The surface this binder covered was mostly helical, with aromatic and aliphatic side chains at its center, charged ones around the rim, and loops at the edges. It belonged to a Defective in cullin neddylation protein from Umbelopsis, possibly just one domain of it.

The target's sequence was: MGYFTKDEWMDGMRNLNVTNNEDLKAKIFDMEESLQDERQFKDFYSFVFPFAKTKTQKSMDVEVALALWEIVLKDRYAHVPLFIDFIRKQEPIKVVNKDQWTSFLDFCKVISVDLSNFDPLSSWPVLFDEYVEWRRDNGL

The starting design, a 71-residue minibinder, was: MTAEELVEELLALFEQPLEERREDGESGSETNPLDVIRAAIIGRREARRKGVDPDDVVDAVIEYFQRRIEQ

Computed backbone of the complex, before any changes:
Amino acid sequence: MGYFTKDEWMDGMRNLNVTNNEDLKAKIFDMEESLQDERQFKDFYSFVFPFAKTKTQKSMDVEVALALWEIVLKDRYAHVPLFIDFIRKQEPIKVVNKDQWTSFLDFCKVISVDLSNFDPLSSWPVLFDEYVEWRRDNGL
Amino acid sequence: MTAEELVEELLALFEQPLEERREDGESGSETNPLDVIRAAIIGRREARRKGVDPDDVVDAVIEYFQRRIEQ
């Protein structure tokens, strides 16, 4: 089963200015180091969505999203394990759309983990209002 | 668990999206090795979470994608 044609692979290698596996590995390490910058991290995080969604749906299966949040964000923001727990227990959605995915990083950056600065009149996705309500209802 | 096992489990999450890109015939020259880079970064994070050598995971990701190049 093939994901790429040989021409697509070779063109991609050329565009990255790499000619062998050692150059490709060096590129991986360089790009990973660049993620220390917040803007580069946001770009990387935002790209995970089109990498992980299906073409025919503009959404990602919720189980895939939960796994990726755990891999990519859990060590970074205290909201993440709580949000994952909310989704697992309440099952409010079966898929994650692009707005929910991209907004979740912003939410983690802006909203304090104690929720003291959450404004329900803000333009967050409704799912985040539900998460906040769930936390307050359960003393979390 | 081995790096190869970790990579197989991880990349199974993306198998359907990768197949759909191929079927579209999209210009993939920028995206094919970039997909490898992104998968490797995600894989290294998962390796650290699971106590697997992150460098072994890079090798496994590259091999995973290279086996899936059409001849």

The binder's second helix lay across target M31, F47, F51 and I71. Its first helix reached the target loop around K55, while its third helix and tail ran beside target Y3, F4 and W9. Every structure and outcome here came from a prediction model, with nothing measured at the bench. Each variant was compared with the working design, the best one so far, and replacements always refer to binder positions.

We begin with E19D and R44Y, which left predicted binding unchanged. Position 19 only grazed target Y3 with either acid. In the second helix, tyrosine 44 still lay against target F29 and E32 but could not keep the arginine's salt bridge to E32. That bridge seemed dispensable, and the starting design stayed in place.

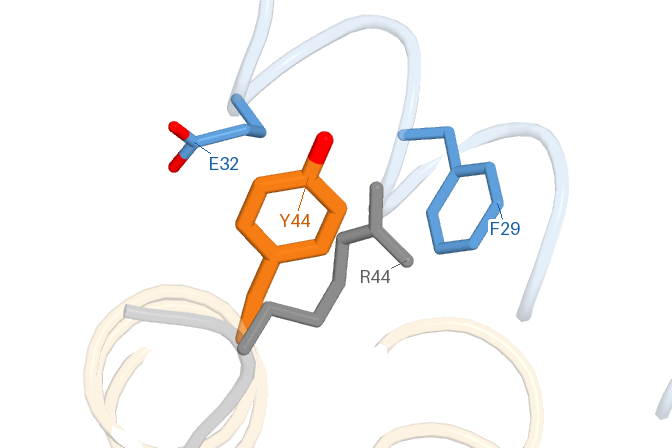
R44Y beside target F29 and E32, with the old side chain gray, the new one orange and target residues blue. These views use one predicted model apiece and draw its polar contacts as dashes; some don't hold up in repeat predictions, and the text doesn't count them.

P17V with D35M was predicted to be neutral. Valine 17, in the first helix, added target F51 to the proline's contacts with A52 and K53. Methionine 35 rested on F51 as the aspartate had. More hydrocarbon beside that ring brought no evident gain, and neither replacement was kept.

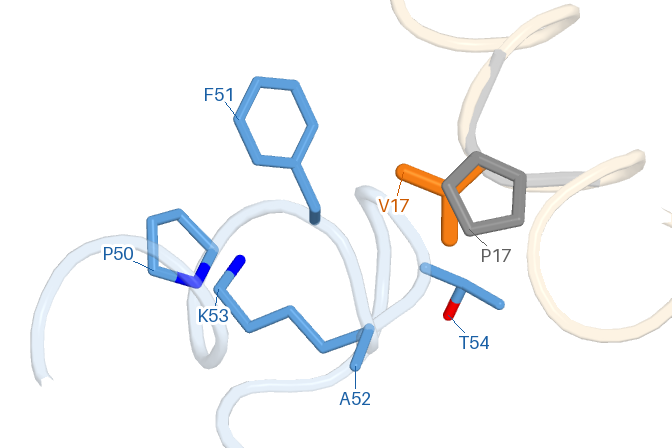
P17V with target P50, F51, A52, K53 and T54.

A39G and E70Q came out behind in the prediction. Glycine removed the methyl group that had touched target F51, and it also tends to destabilize a helix. In the tail, glutamine 70 retained the backbone hydrogen bonds to target F4 and K6 but lost contact with G2. Either change could have been responsible.

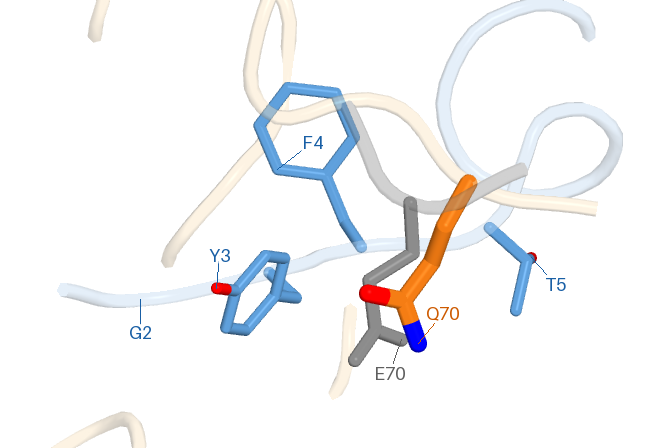
E70Q near target G2, Y3, F4 and T5.

With N32V and E70V, predicted binding was unchanged. Valine 32, early in the second helix, settled against target F4 and W9, which the asparagine had only brushed. Valine 70 kept the backbone bonds and added target T5. Contacts with target K53 and K55 faded elsewhere, perhaps offsetting those gains, and the pair was set aside.

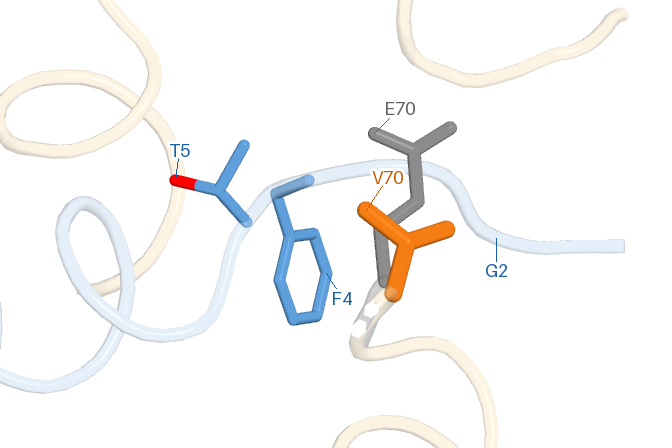
E70V alongside target G2, F4 and T5.

D35A and E70T made the binder neither more nor less likely to bind, by the model. Alanine 35 still touched target F51, and threonine 70 preserved both the G2 contact and the backbone bonds to the target. Neither acid appeared essential, which makes sense for residues that had formed no salt bridge with the target.

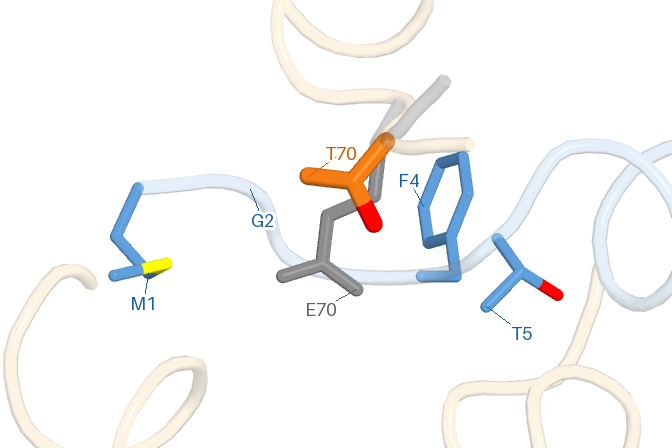
E70T with target M1, G2, F4 and T5.

R22Y together with R38T improved predicted binding. In the first helix, tyrosine 22 met both target Y3 and F4, where arginine had reached only Y3. In the second, threonine 38 kept target F47 and added F51. Both replacements took a long, charged side chain away from aromatic rings, which plausibly suited these patches, though the credit could not be divided. This became the working design.

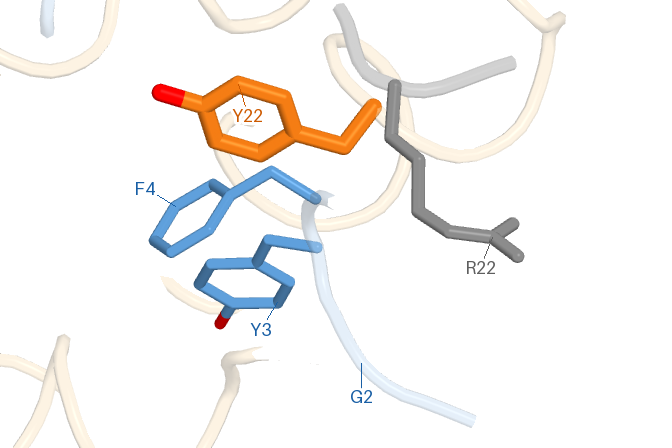
R22Y next to target G2, Y3 and F4.

Y22L and I37Y were predicted to be deleterious. Leucine 22 lost the hold that tyrosine had on target Y3 and F4. Tyrosine 37, in the second helix, kept target M31 and reached L24, K27 and I28, but gave up L16. Lost aromatic packing could explain the result, as could a bulky ring fitting poorly among aliphatic side chains.

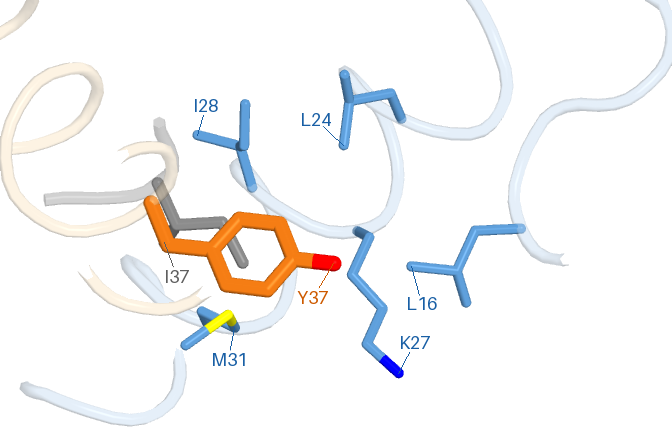
I37Y among target L16, L24, K27, I28 and M31.

P17N and R49Y came out level with the working design. Asparagine 17 added a hydrogen bond to the backbone of target A52 and a contact with T54. Tyrosine 49, late in the second helix, traded a salt bridge with target E70 for packing and a backbone hydrogen bond at target I71. These polar exchanges gave no net advantage and were dropped.

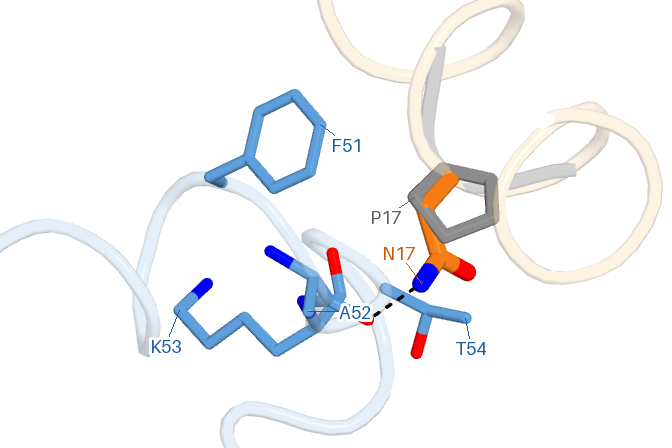
P17N beside target F51, A52, K53 and T54.

E26V with V36F reduced predicted binding. Valine 26, in the loop after the first helix, gave up a salt bridge to target K55, and binder E20 also lost its hydrogen bond to that lysine's backbone. Phenylalanine 36 extended from target W9 to L24 and I28. The ring may have crowded the interface, or the looser grip on K55 may have been the cost.

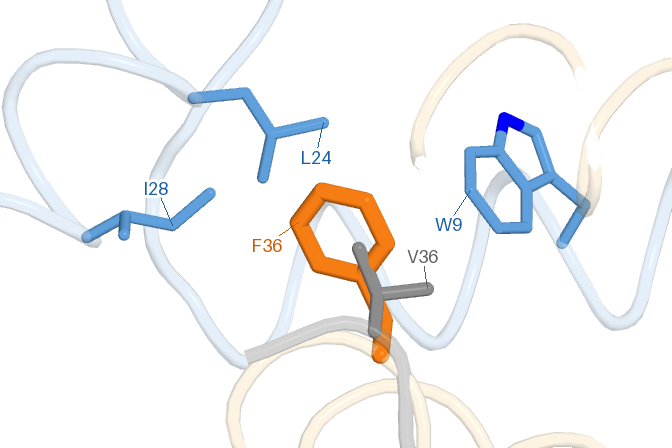
V36F with target W9, L24 and I28.

V36Q and E70Q were neutral in the prediction. Glutamine 36 touched target L24 in place of W9, and glutamine 70 had no lasting contact with the target. The contacts did not explain why such losses were tolerated. The result did cast some suspicion on A39G in the earlier pairing with E70Q, although the background had changed. Neither glutamine was retained.

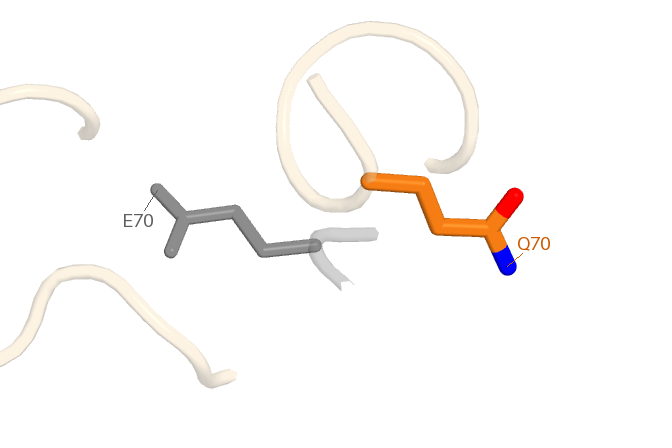
E70Q, with the old binder laid onto the new pose and no target residue close enough to be drawn.

L13K and Q66Y left the binder less likely to bind, by the model. Position 13 only skimmed target V64 before and after. In the third helix, glutamine 66 had lain against target W9 and hydrogen-bonded to N21, and tyrosine did neither. That was the more visible loss, though a new charge near a nonpolar patch might also have hurt.

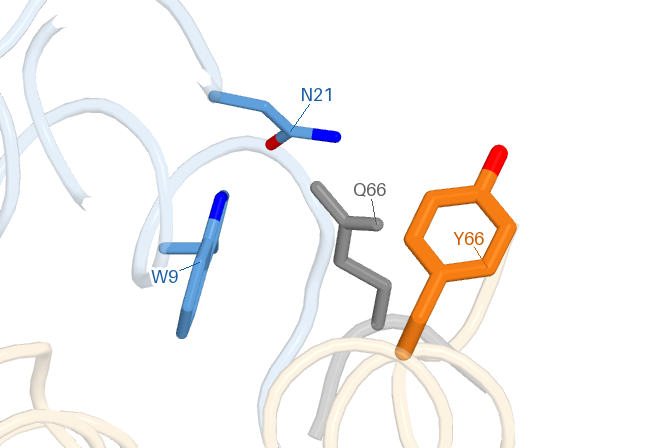
Q66Y near target W9 and N21.

I37L with E70A came out behind in the prediction. Leucine 37 kept target L16 and M31 and added K27 and I28. Alanine 70 held the backbone bond to target F4 but lost the packing against G2, F4 and T5. Since glutamine had shed those contacts without penalty, the altered branching at 37 was also a reasonable suspect.

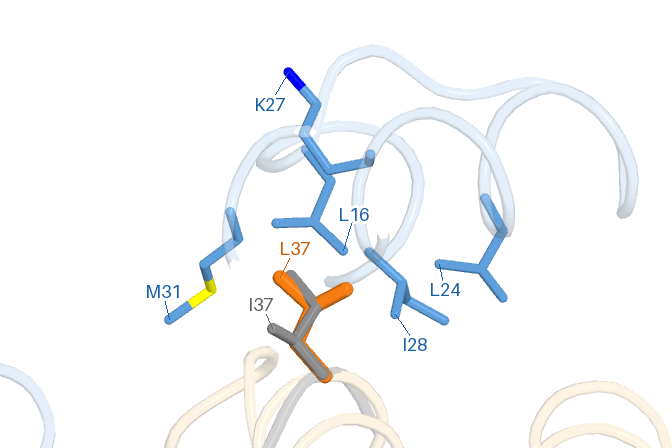
I37L among target L16, L24, K27, I28 and M31.

P17A and E70L were predicted to be beneficial. Alanine 17 kept target A52 and let go of K53, and it probably suited the first helix better than proline, which lacks a backbone amide hydrogen. Leucine 70 made the same contacts as glutamate with target G2, F4 and T5, but with no charge to desolvate. Both were carried into the working design.

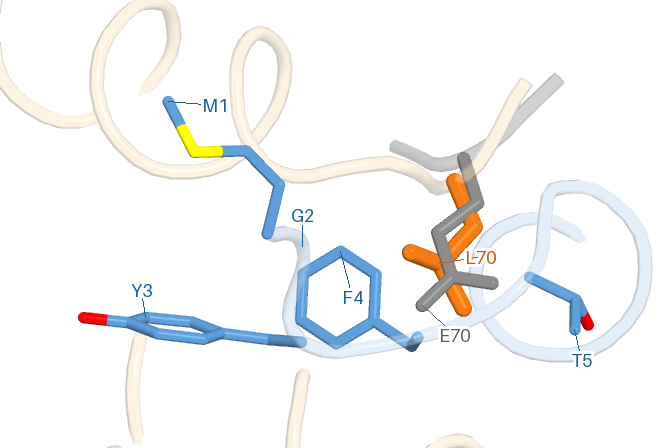
E70L against target M1, G2, Y3, F4 and T5.

E46A with L70S reduced predicted binding. Alanine 46, in the second helix, still touched target I71, while binder R49 now sat near the like charge of target K74. Serine 70 retained only the backbone bond to target F4. A small polar group seemed a poor substitute for leucine, though removing the acid at 46 could have contributed.

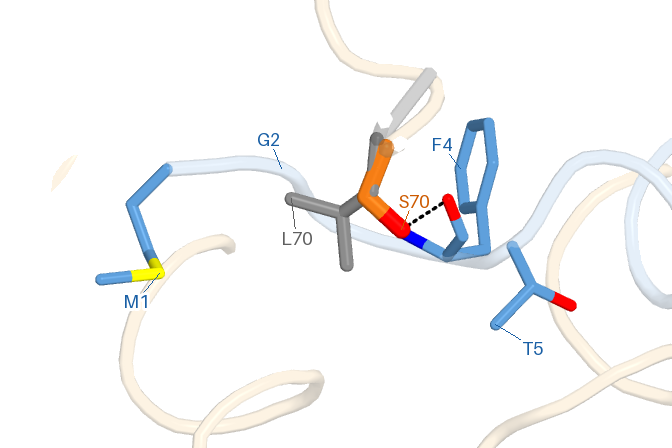
L70S with target M1, G2, F4 and T5.

For F14L and R49L, predicted binding was unchanged, and the working design stood. Leucine 14, in the first helix, kept target F51 and A52 but fell short of V64 and L68. Leucine 49 lost the salt bridge to target E70 and hardly met the target at all. For a second time, that bridge looked optional.

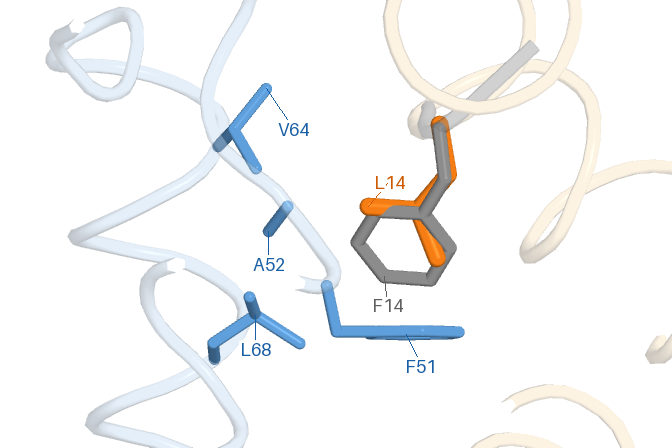
F14L beside target F51, A52, V64 and L68.

L13V and R45H were deleterious in the prediction. Valine 13 made firmer contact with target V64. Histidine 45, in the second helix, still touched target I71 but lost the arginine's hydrogen bond to the V72 backbone and its salt bridge with D75. A shorter, mostly uncharged side chain probably could not serve both partners, although valine's weaker helix preference offered another explanation.

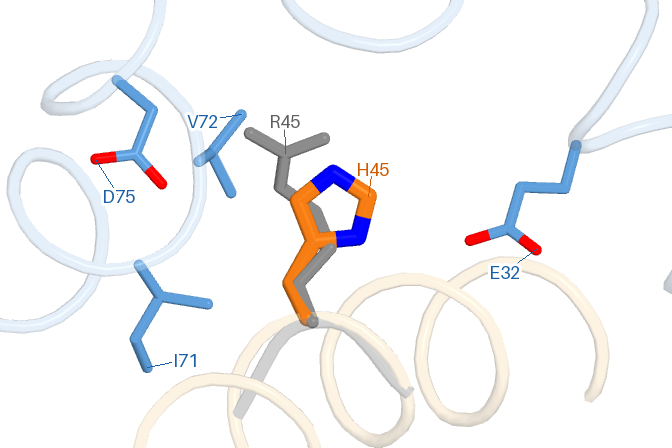
R45H with target E32, I71, V72 and D75.

With A17P and L34Y, the binder was less likely to bind, by the model. The restored proline made no stable contact, so the hold on target A52 at that position was gone. Tyrosine 34 kept target F47 and added L16. This fitted a preference for alanine at 17, but the larger ring at 34 could equally have disturbed the second helix's fit.

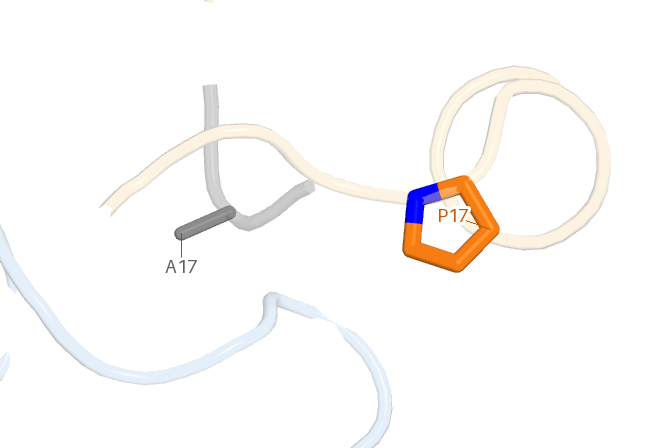
A17P, with the old binder laid onto the new pose and no target residue near enough to be drawn.

G28Y with I42V fell behind in the prediction. Glycine 28 had only brushed target F4 and E8, and tyrosine found no lasting partner. Isoleucine 42 had spanned target F51, L68 and I71, whereas valine reached only I71. One fewer carbon may have left a gap in this hydrophobic cluster, or the backbone at 28 may have needed glycine's flexibility.

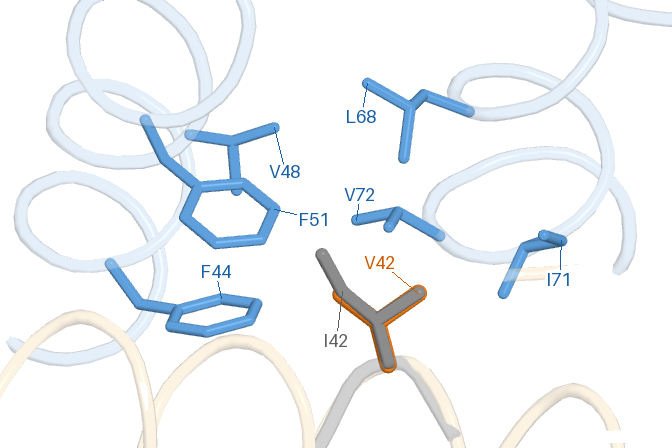
I42V among target F44, V48, F51, L68, I71 and V72.

F14L combined with N32V improved predicted binding, and both were kept. Leucine 14 again held target F51 and A52 while releasing V64 and L68. Valine 32 preserved the asparagine's packing on target F4 and W9 and gave up its hydrogen bond to the E8 backbone. A nonpolar group plausibly suited those rings. Yet each replacement had appeared in a neutral variant, so the gain seemed to depend on context, and the contacts did not account for it.

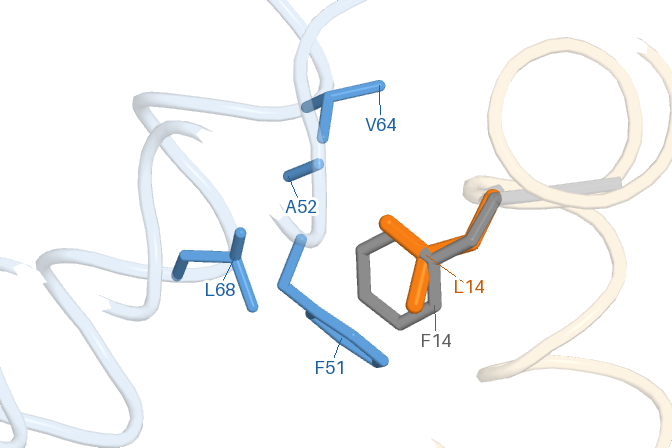
F14L with target F51, A52, V64 and L68.

That variant was the best overall. It carried F14L, P17A, R22Y, N32V, R38T and E70L, had a confidently modelled interface, and came out far ahead of the start in the prediction.

Its sequence was: MTAEELVEELLALLEQALEERYEDGESGSETVPLDVITAAIIGRREARRKGVDPDDVVDAVIEYFQRRILQ

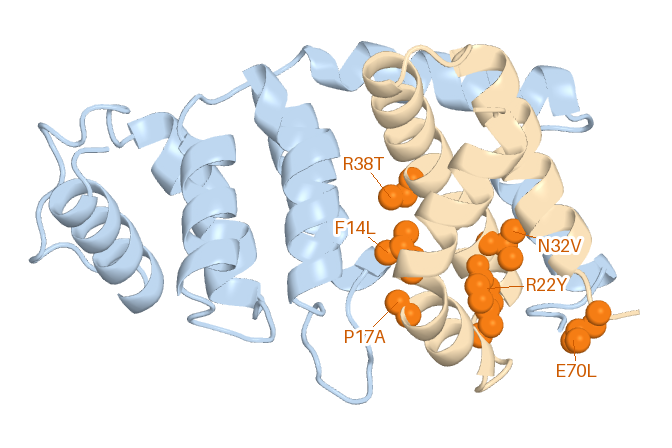
The final complex, with the target pale blue, the binder pale orange and side chains that differ from the start as orange spheres.

So what did this target want? Replacements always came in pairs, so these preferences remain inferences. The predictions favored a second helix with closely fitted, uncharged side chains: I37 against target L16 and M31, T38 and A39 against F51, and I42 reaching F51, L68 and I71. They favored covering the target's N-terminal aromatics with a tyrosine at binder position 22, a valine at 32 and a leucine at 70, with the tail's backbone bonded to target F4. In the first helix, L14 and A17 sufficed beside target A52.

Among polar contacts, the predictions favored keeping binder R45 for target V72 and D75, Q66 for target N21, and perhaps E26 for target K55, while the salt bridges from binder 44 and 49 appeared expendable. They argued against aromatic bulk at 28, 34, 36 or 37, against trimming 39 or 42, and against alanine or serine at 70. Several variants touched more of the target and still fell behind, so the model seemed to reward the fit of a side chain more than its reach.